# Nanobody replacements against an HD domain-containing protein

The target is an HD domain-containing protein from Actinomycetes.

Target sequence: MESIDVIADRIAARAHEGQVDKSGVDYIAHLRRVAQRVQPNTVDARAAALLHDVLEDTSVTPDELTLAGMPPHVVRAVELLTRRRGLSNSDYYAQIRGNALALAVKLADIADNSDPSRLSSLDLPTQQRLREKYSTARQQLSGR

Starting nanobody, numbered sequentially along its chain: EVQLVESGGGLVQAGGSLRLSCVASGIILGDGRQAWYRQPPGNERDWVATIQGSWKNYADSVKGRFTVSRDNAKNTLYLQMNSLEPEDTATYYCWDKLDEIWGQGTLVTVSS

Predicted complex (target, then binder):
């Protein structure tokens, strides 16, 4: 049987095909860096990291993830990481804070997005907005 | 102040077309990630379309009928809606992922 992180990588690569970040780098590269960074670096955490935007940006559904072999707790973490449904910022971060897998993935995602080399490639107003966003996100995720 | 403001909604007959606009102020949309969502009466918000750079993706229910686009000179996101059906009746919202902000919405009503 294939490991679920390998299956997740295939799903994410296909679903995000053609998507690039602002630097023109394939979006899958971001997802793979998040998967490498997430702690604890379990198979489940890597799978959730690879899939964390798939419900938000693509037509992939939670049922499709389940049918592909993702365990319920991985699917749940991806659902919690997905913005939608009029969910306030504070409620979004609260639900992530209450789920260890979602929290681990979100912290790794913020760490990759906050990488100085990635931020420095953006215009200054965007850099400032991102620094403020990630500072607020870290505070919200800590519960302070 | 950072905000997104949708416009272009209204009443249209089935088979008709509308173009929605989402004007951003206080931020630059750029090559960022923005999306359109819709909330049918009495239902939850559904994802419609995402744009990031030149990449575009659509919900299956609108693929082939709706086109998302962006005009950076006007700092405006668009949703071109063709071949409208009564099931497309909803309040449409734009969303910017980077700044995590929603617009206030614009109502589209499709009559048979």
């Amino acid at each position: 049987m294939e490991s679920i992180d390998v299956i997740a990588d295939r799903i994410a690569a296909r679903a995000h095909e053609g998507q690039v970040d602002k630097s023109g780098v394939d979006y899958i590269a971001h997802l793979r860096r998040v998967a490498q960074r997430v702690q604890p670096n379990t198979v489940d955490a890597r799978a959730a990291a690879l899939l964390h935007d798939v419900l938000e940006d693509t037509s992939v559904t939670p049922d499709e993830l389940t049918l592909a072999g993702m365990p319920p707790h991985v699917v749940r973490a991806v659902e919690l990481l997905t913005r939608r449904r009029g969910l306030s910022n504070s409620d979004y971060y609260a639900q992530i804070r209450g789920n260890a897998l979602a929290l681990a993935v979100k912290l790794a995602d913020i760490a990759d997005n906050s990488d100085p080399s990635r931020l420095s490639s953006l215009d200054l107003p965007t850099q400032q907005r991102l620094r403020e966003k990630y500072s607020t996100a870290r505070q919200q995720l800590s519960g302070r | 102040e950072v905000q997104l403001v949708e416009s272009g909604g209204g009443l249209v007959q089935a088979g008709g077309s509308l173009r929605l606009s989402c004007v951003a102020s206080g931020i630059i949309l750029g090559d960022g990630r923005q999306a359109w969502y819709r909330q049918p009466p009495g239902n939850e918000r559904d994802w419609v379309a995402t744009i990031q750079g030149s990449w575009k993706n659509y919900a299956d229910s609108v693929k082939g009928r709706f086109t998302v686009s962006r005009d950076n000179a006007k700092n405006t996101l668009y949703l071109q809606m063709n071949s409208l059906e009564p099931e497309d009746t909803a309040t449409y919202y734009c969303w910017d992922k980077l700044d995590e902000i929603w617009g206030q919405g614009t109502l589209v009503t499709v009559s048979s």

All structures and binding effects here are predicted by computation; none is measured in a laboratory.

## 1. Ile27Leu, Asp31Glu and Glu100Lys

The binder's Ile27 and Asp31, in CDR1, make no lasting target contact. Its CDR3 Glu100 forms salt bridges with target Arg83 and Lys133 and hydrogen-bonds to target Tyr93. How do these three replacements affect the bound state?

It is predicted to be destabilised, so the starting design remains the parent, the best design so far. No reliable binding pose emerges. Placing lysine between two positive target residues is the likeliest cause, although this mutant does not isolate it.

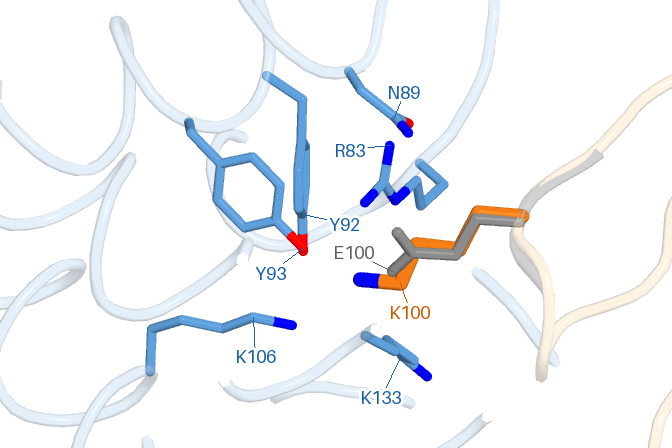
Glu100Lys on the parent's pose near target Arg83, Tyr93 and Lys133, with the old side chain gray, the new one orange and target residues blue. Each close-up shows one of several predicted models, with close polar atoms joined by dashes; only those that persist from model to model count as bonds in the text.

## 2. Leu98Ile

In CDR3, Leu98 rests against target Arg129 and Leu130, and its backbone hydrogen-bonds to Lys133. Could isoleucine weaken the interaction?

Unlikely; predicted binding stays similar, and the parent is kept. Ile98 loses the Arg129 contact but retains the others, while binder Lys97 gains a backbone hydrogen bond to target Lys133. Either aliphatic shape seems to suit Leu130.

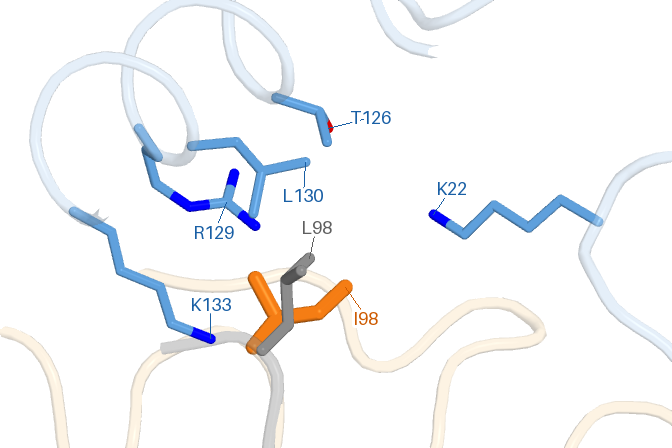
Leu98Ile beside target Arg129, Leu130 and Lys133.

## 3. Asp99Tyr

Asp99 in CDR3 forms a salt bridge with target Arg129. If tyrosine here were the only difference from the parent, would binding remain the same?

No, it is predicted to increase, and Asp99Tyr is carried forward. Tyr99 both lies against Arg129 and hydrogen-bonds to it. The backbones of binder Lys97 and Gly103 gain hydrogen bonds to target Lys133 and Arg85, respectively, though binder Glu100 loses its Lys133 salt bridge. A broad ring against arginine may be worth more here than a charge pair.

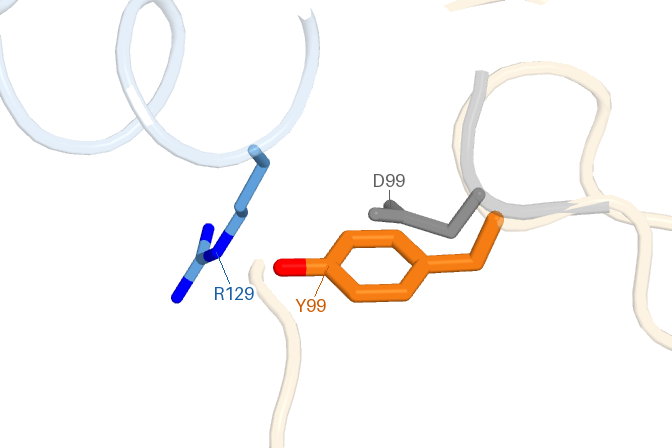
Asp99Tyr beside target Arg129.

## 4. Tyr58Phe

Tyr58 in CDR2 only grazes target Ser59. Were the binder to carry phenylalanine here, how would it fare?

It is expected to bind on par with the parent, which stays. Phe58 is just as peripheral, suggesting that the hydroxyl contributes little. Binder Gly103 loses its hydrogen bond to target Arg85 without evident cost.

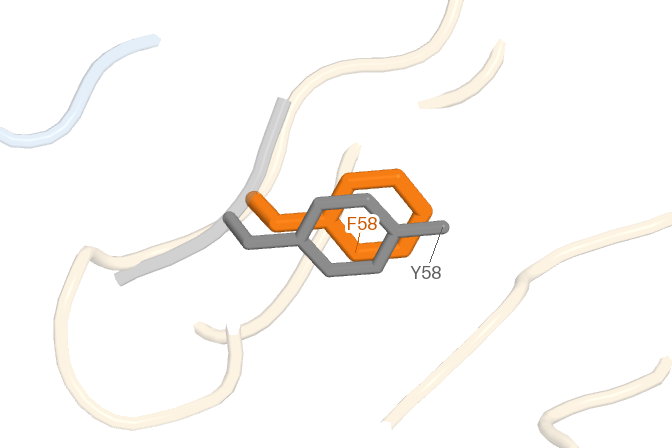
Tyr58Phe, with no target residue near enough to draw.

## 5. Trp55Thr, Tyr99Trp and Glu100Trp

Trp55 in CDR2 covers target Gly18 and Gln19 and hydrogen-bonds to the Glu17 backbone. In CDR3, Tyr99 holds target Arg129, while Glu100 engages target Arg83, Tyr93 and Lys133. Should this mutant be a priority to make?

No; predicted binding falls sharply, and the parent stands. The mutant has no dependable pose. Shrinking position 55 probably sacrifices packing, and tryptophan at 100 cannot form a salt bridge, but the three effects cannot be separated.

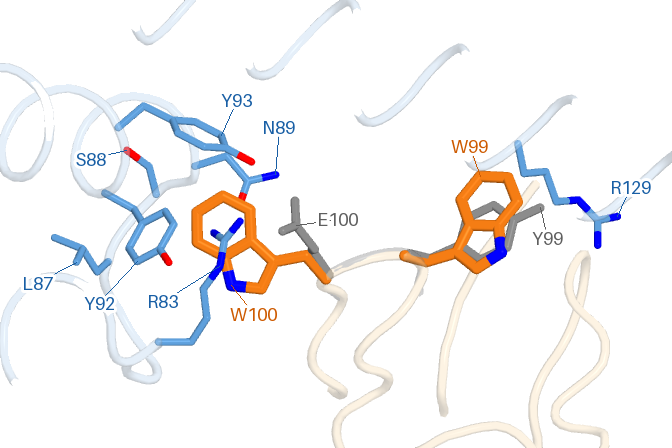
Glu100Trp and Tyr99Trp on the parent's pose near target Arg83, Tyr93 and Arg129.

## 6. Leu98Tyr

In this parent, CDR3 Leu98 touches target Leu130. Would you rate tyrosine here as positive, negative or null for affinity?

Negative, by prediction, so leucine stays. Tyr98 contacts target Lys22 instead of Leu130, which suggests that the rigid ring fits poorly where leucine sits.

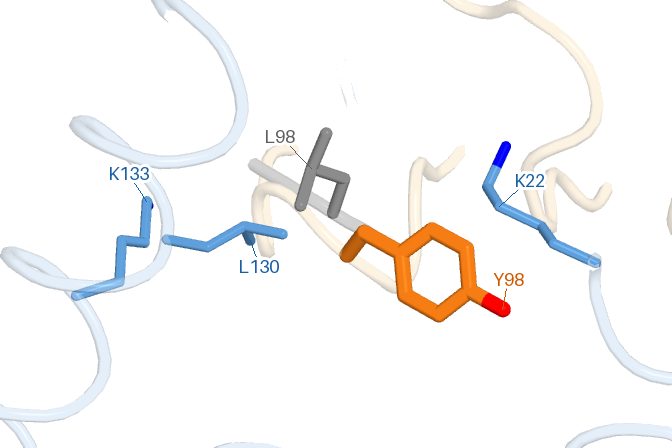
Leu98Tyr among target Lys22, Leu130 and Lys133.

## 7. Asn57Arg

The binder's Asn57, in CDR2, hydrogen-bonds to the backbone of the target's Asp57. How would you characterise the impact of arginine on the bound state?

The modelled complex is stabilised, and Asn57Arg joins the parent. Arg57 hydrogen-bonds to the backbones of target Ala15 and Glu17, and binder Trp55 gains packing against target His16 and Asp57. Arginine's length and multiple hydrogen-bond donors probably suit the carbonyls exposed where this target helix ends.

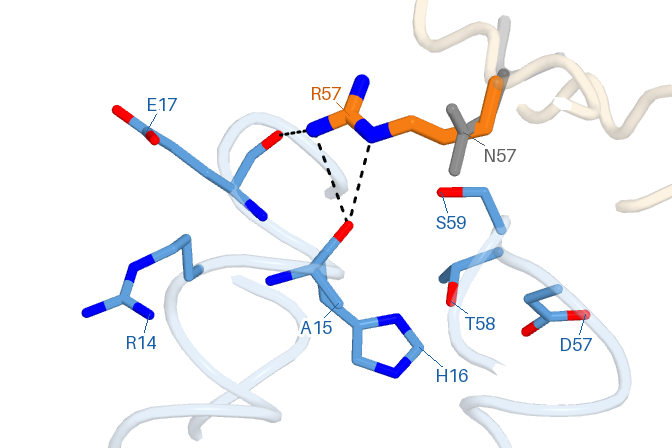
Asn57Arg near target Ala15, Glu17 and Asp57.

## 8. Arg33His, Arg57Thr and Leu98Lys

Arg33 in CDR1 forms salt bridges with target Asp53 and Asp57 and hydrogen-bonds to Tyr27. Binder Arg57 holds the target backbone at Ala15 and Glu17, and binder Leu98 meets target Leu130 and Lys133. Could these replacements weaken the interaction?

Yes, they are predicted to weaken it greatly, and none is kept. No pose is convincing enough to show new contacts. Losing the reach and charge of two arginines is a plausible cause, though no single replacement can be blamed.

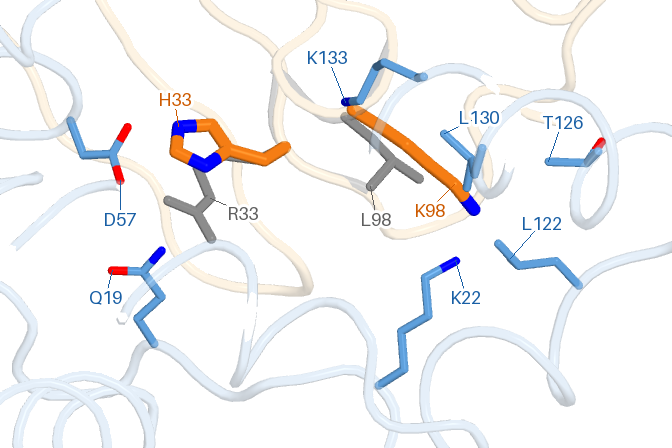
Leu98Lys and Arg33His on the parent's pose near target Asp57, Leu130 and Lys133.

## 9. Trp55Tyr

CDR2 Trp55 now lies against target His16, Gly18, Gln19, Asp57 and Thr58 and hydrogen-bonds to the Glu17 backbone. With tyrosine here as the only change, would binding remain the same?

No, computed binding decreases steeply, and the parent is unchanged. The mutant finds no well-defined pose. In this parent's arrangement, the smaller ring probably cannot reproduce both the indole's packing and its hydrogen bond.

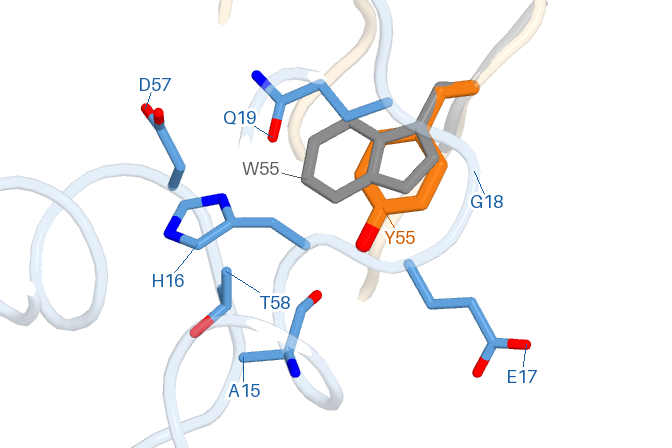
Trp55Tyr on the parent's pose near target His16, Glu17, Gly18 and Gln19.

## 10. Leu98Tyr alongside Arg57

CDR3 Leu98 touches target Leu130 and makes a backbone hydrogen bond to Lys133. Now that the parent carries Arg57, how would a Leu98Tyr mutant fare against it?

Far worse, according to the prediction, so leucine again stays. This time there is no trustworthy pose at all. A loss in both backgrounds suggests that the site accommodates a bulky ring poorly.

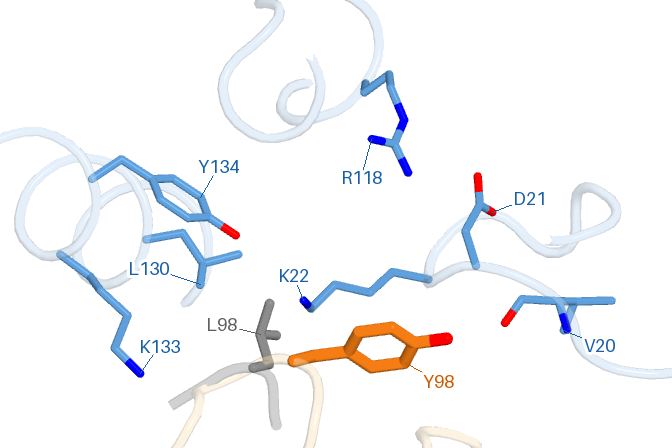
Leu98Tyr near target Lys22, Leu130, Lys133 and Tyr134.

## 11. Arg33Phe

CDR1 Arg33 pairs with target Asp53 and Asp57 and hydrogen-bonds to Tyr27. Should phenylalanine here be prioritised when choosing binders to make?

No; predicted binding drops heavily, and arginine is retained. Phe33 still touches target Asp57, but the salt bridges and hydrogen bond vanish, and binder Trp47 and Gln52 also lose contacts. A new salt bridge from binder Lys97 to target Asp57 does not make up the loss. This acidic patch appears to favour a positive partner over a nonpolar ring.

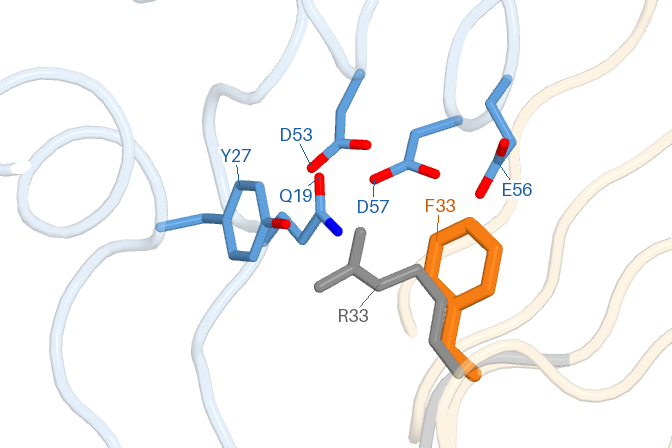
Arg33Phe beside target Tyr27, Asp53 and Asp57.

## 12. Leu98Lys

CDR3 Leu98 contacts target Leu130 and, through its backbone, Lys133. Is lysine here positive, negative or null for affinity?

Null, the prediction suggests, and the parent stays. Lys98 preserves both contacts, and binder Glu44 gains a salt bridge with target Arg84. Lysine's flexible hydrocarbon stem can probably stand in for leucine. That points to the arginine replacements as the likelier trouble in mutant 8.

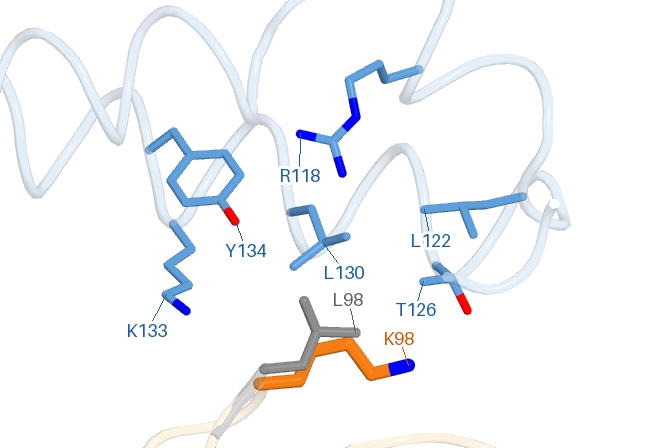
Leu98Lys near target Leu122, Leu130 and Lys133.

## 13. Trp95Asn, Leu98Ile and Tyr99Leu

Within CDR3, Trp95 leans on target Arg83, Leu98 on target Leu130, and Tyr99 on target Thr126 and Arg129. What do these replacements do to the bound state?

They are predicted to destabilise it and are dropped. Asn95 makes no lasting contact, whereas Ile98 keeps leucine's contacts and Leu99 touches target Arg129 and Leu130. Binder Trp47 and Glu100 lose hydrogen bonds to target Glu56 and Tyr93, respectively. Since Leu98Ile alone is neutral in an earlier parent, losing one or both aromatic rings is the likelier cause.

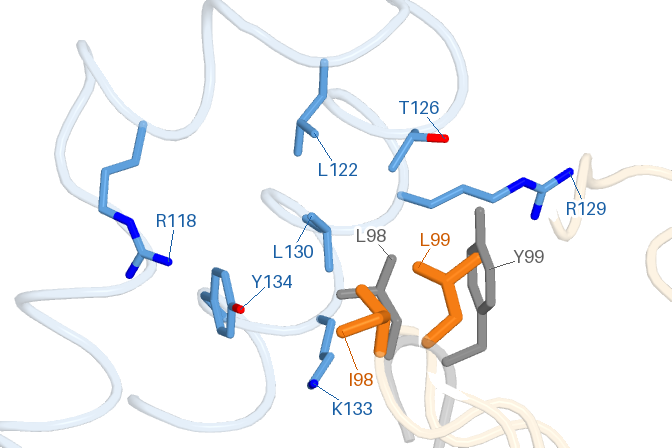
Leu98Ile and Tyr99Leu beside target Thr126, Arg129 and Leu130.

## 14. Lys97Tyr, Leu98Gln and Glu100Trp

In CDR3, Lys97 forms salt bridges with target Asp53 and Glu56, Leu98 touches target Leu130, and Glu100 pairs with target Arg83. Could this combination weaken the interaction?

Yes, a large weakening is expected, so the parent remains. The mutant cannot be placed reliably on the target. Exchanging two complementary charges for bulky neutral rings probably matters most, although the individual costs are unknown.

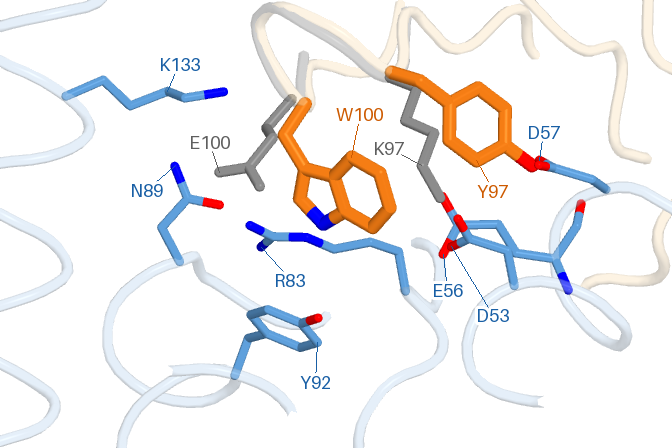
Glu100Trp and Lys97Tyr on the parent's pose near target Asp53, Glu56 and Arg83.

## 15. Ile28Thr, Trp55Tyr and Trp95Arg

Ile28 in CDR1 has no persistent target contact. CDR2 Trp55 sits against the target's His16 to Gln19 stretch, Asp57 and Thr58, and CDR3 Trp95 against target Arg83. If these replacements were the only differences, would binding remain the same?

No, predicted binding increases greatly, and all three are carried forward. The pose shifts. Arg95 forms a salt bridge with target Glu56 and still touches Arg83 despite their like charges. Tyr55 rests on target Val20, while Thr28 remains without a steady partner. Binder Gln52 and Arg57 gain hydrogen bonds to the target's Asp21 backbone and Gln19, respectively, though binder Arg33 loses its bonds to target Tyr27 and Asp53.

Trp55Tyr alone is strongly unfavourable, so context matters. The new salt bridge may encourage a pose that suits tyrosine, but no mutant isolates Trp95Arg.

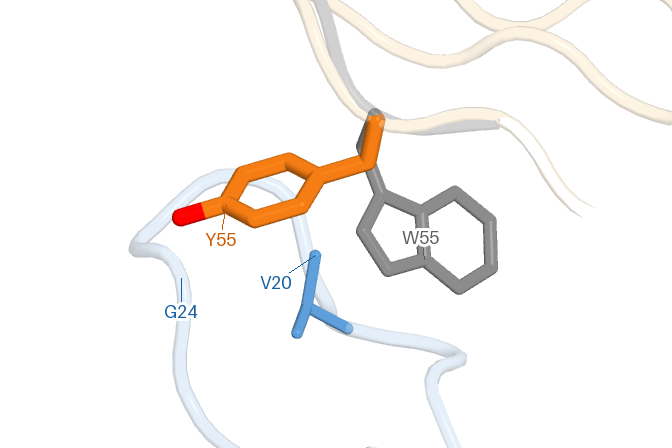
Trp55Tyr near target Val20 and Gly24, with the earlier binder laid onto the mutant's pose.

## 16. Arg57Ser, Arg95Tyr and Lys97Arg

CDR2 Arg57 hydrogen-bonds to target Gln19 and the backbones of Ala15, Glu17 and Asp57. In CDR3, Arg95 pairs with target Glu56, and Lys97 with target Glu56 and Asp57. Were the binder to carry these replacements, how would it fare?

It is expected to bind far worse than the parent, which is kept. No credible pose appears. Serine is probably too short for arginine's hydrogen bonds, and tyrosine removes a salt bridge. Lys97Arg preserves charge, but its own effect is unresolved.

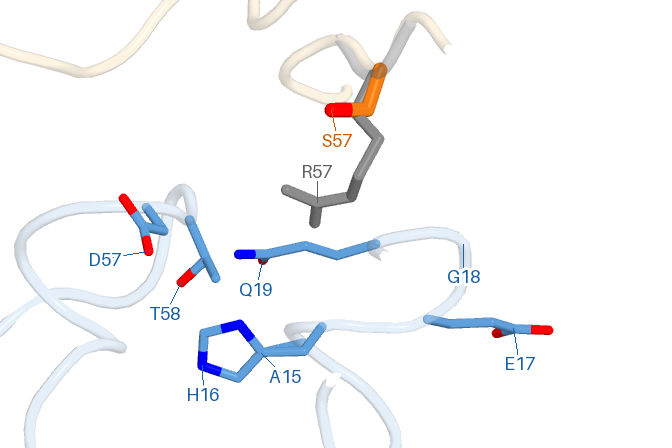
Arg57Ser on the parent's pose near target Ala15, Glu17, Gln19 and Asp57.

## 17. Glu100Lys

CDR3 Glu100 forms salt bridges with target Arg83 and Lys133. Does lysine here deserve priority?

No; predicted binding falls a long way, and glutamate stays. The binder adopts a different pose, with Lys100 hydrogen-bonding to the backbones of target Leu55 and Glu56. Repulsion from the two basic residues probably drives the move, supporting the reading of mutant 1.

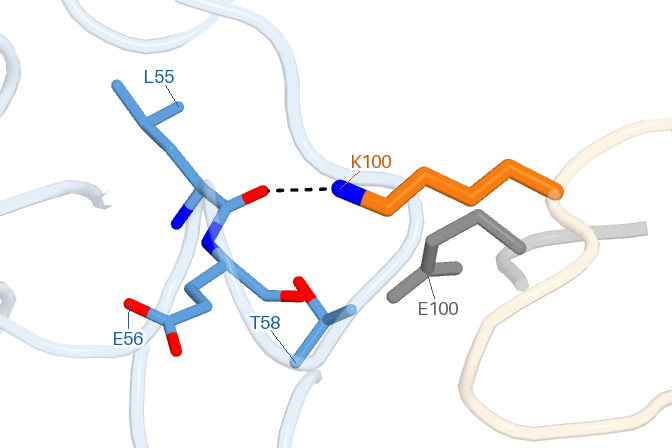
Glu100Lys near target Leu55, Glu56 and Thr58, with the parent laid onto the mutant's pose.

## What the target wants from a binder

The best design is mutant 15, predicted to bind far better than the start, with a confidently modelled interface. It carries Ile28Thr, Trp55Tyr, Asn57Arg, Trp95Arg and Asp99Tyr.

Its sequence: EVQLVESGGGLVQAGGSLRLSCVASGITLGDGRQAWYRQPPGNERDWVATIQGSYKRYADSVKGRFTVSRDNAKNTLYLQMNSLEPEDTATYYCRDKLYEIWGQGTLVTVSS

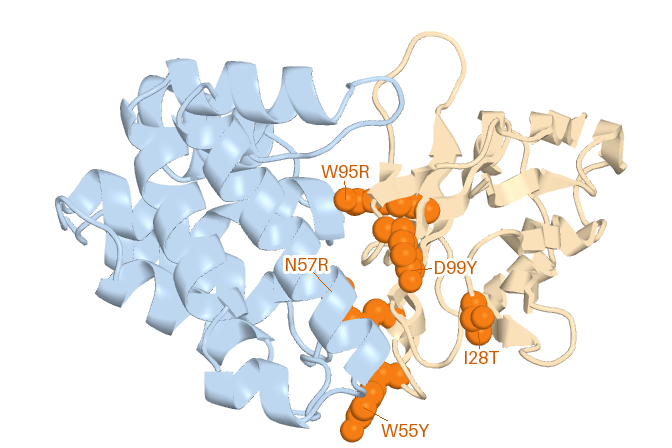
The final complex, with the target pale blue, the binder pale orange and side chains that differ from the start as orange spheres.

The predictions favour charges matched patch by patch. Binder Arg33, Arg95 and Lys97 face the target's acidic Glu56 and Asp57, while binder Glu100 faces its basic Arg83 and Lys133. They also favour a long hydrogen-bond donor, arginine, at binder position 57 and tyrosine at 99 against target Arg129. Position 98 accepts leucine, isoleucine or lysine against target Leu130. Framework Trp47 and Trp102 add packing, although neither is tested by replacement.

The predictions argue against a positive charge at binder position 100, phenylalanine at 33, tyrosine at 98, and stripping several charged contacts at once. The preferred ring at 55 depends on the pose: tryptophan suits the original one, and tyrosine is favourable only in the combination with Thr28 and Arg95.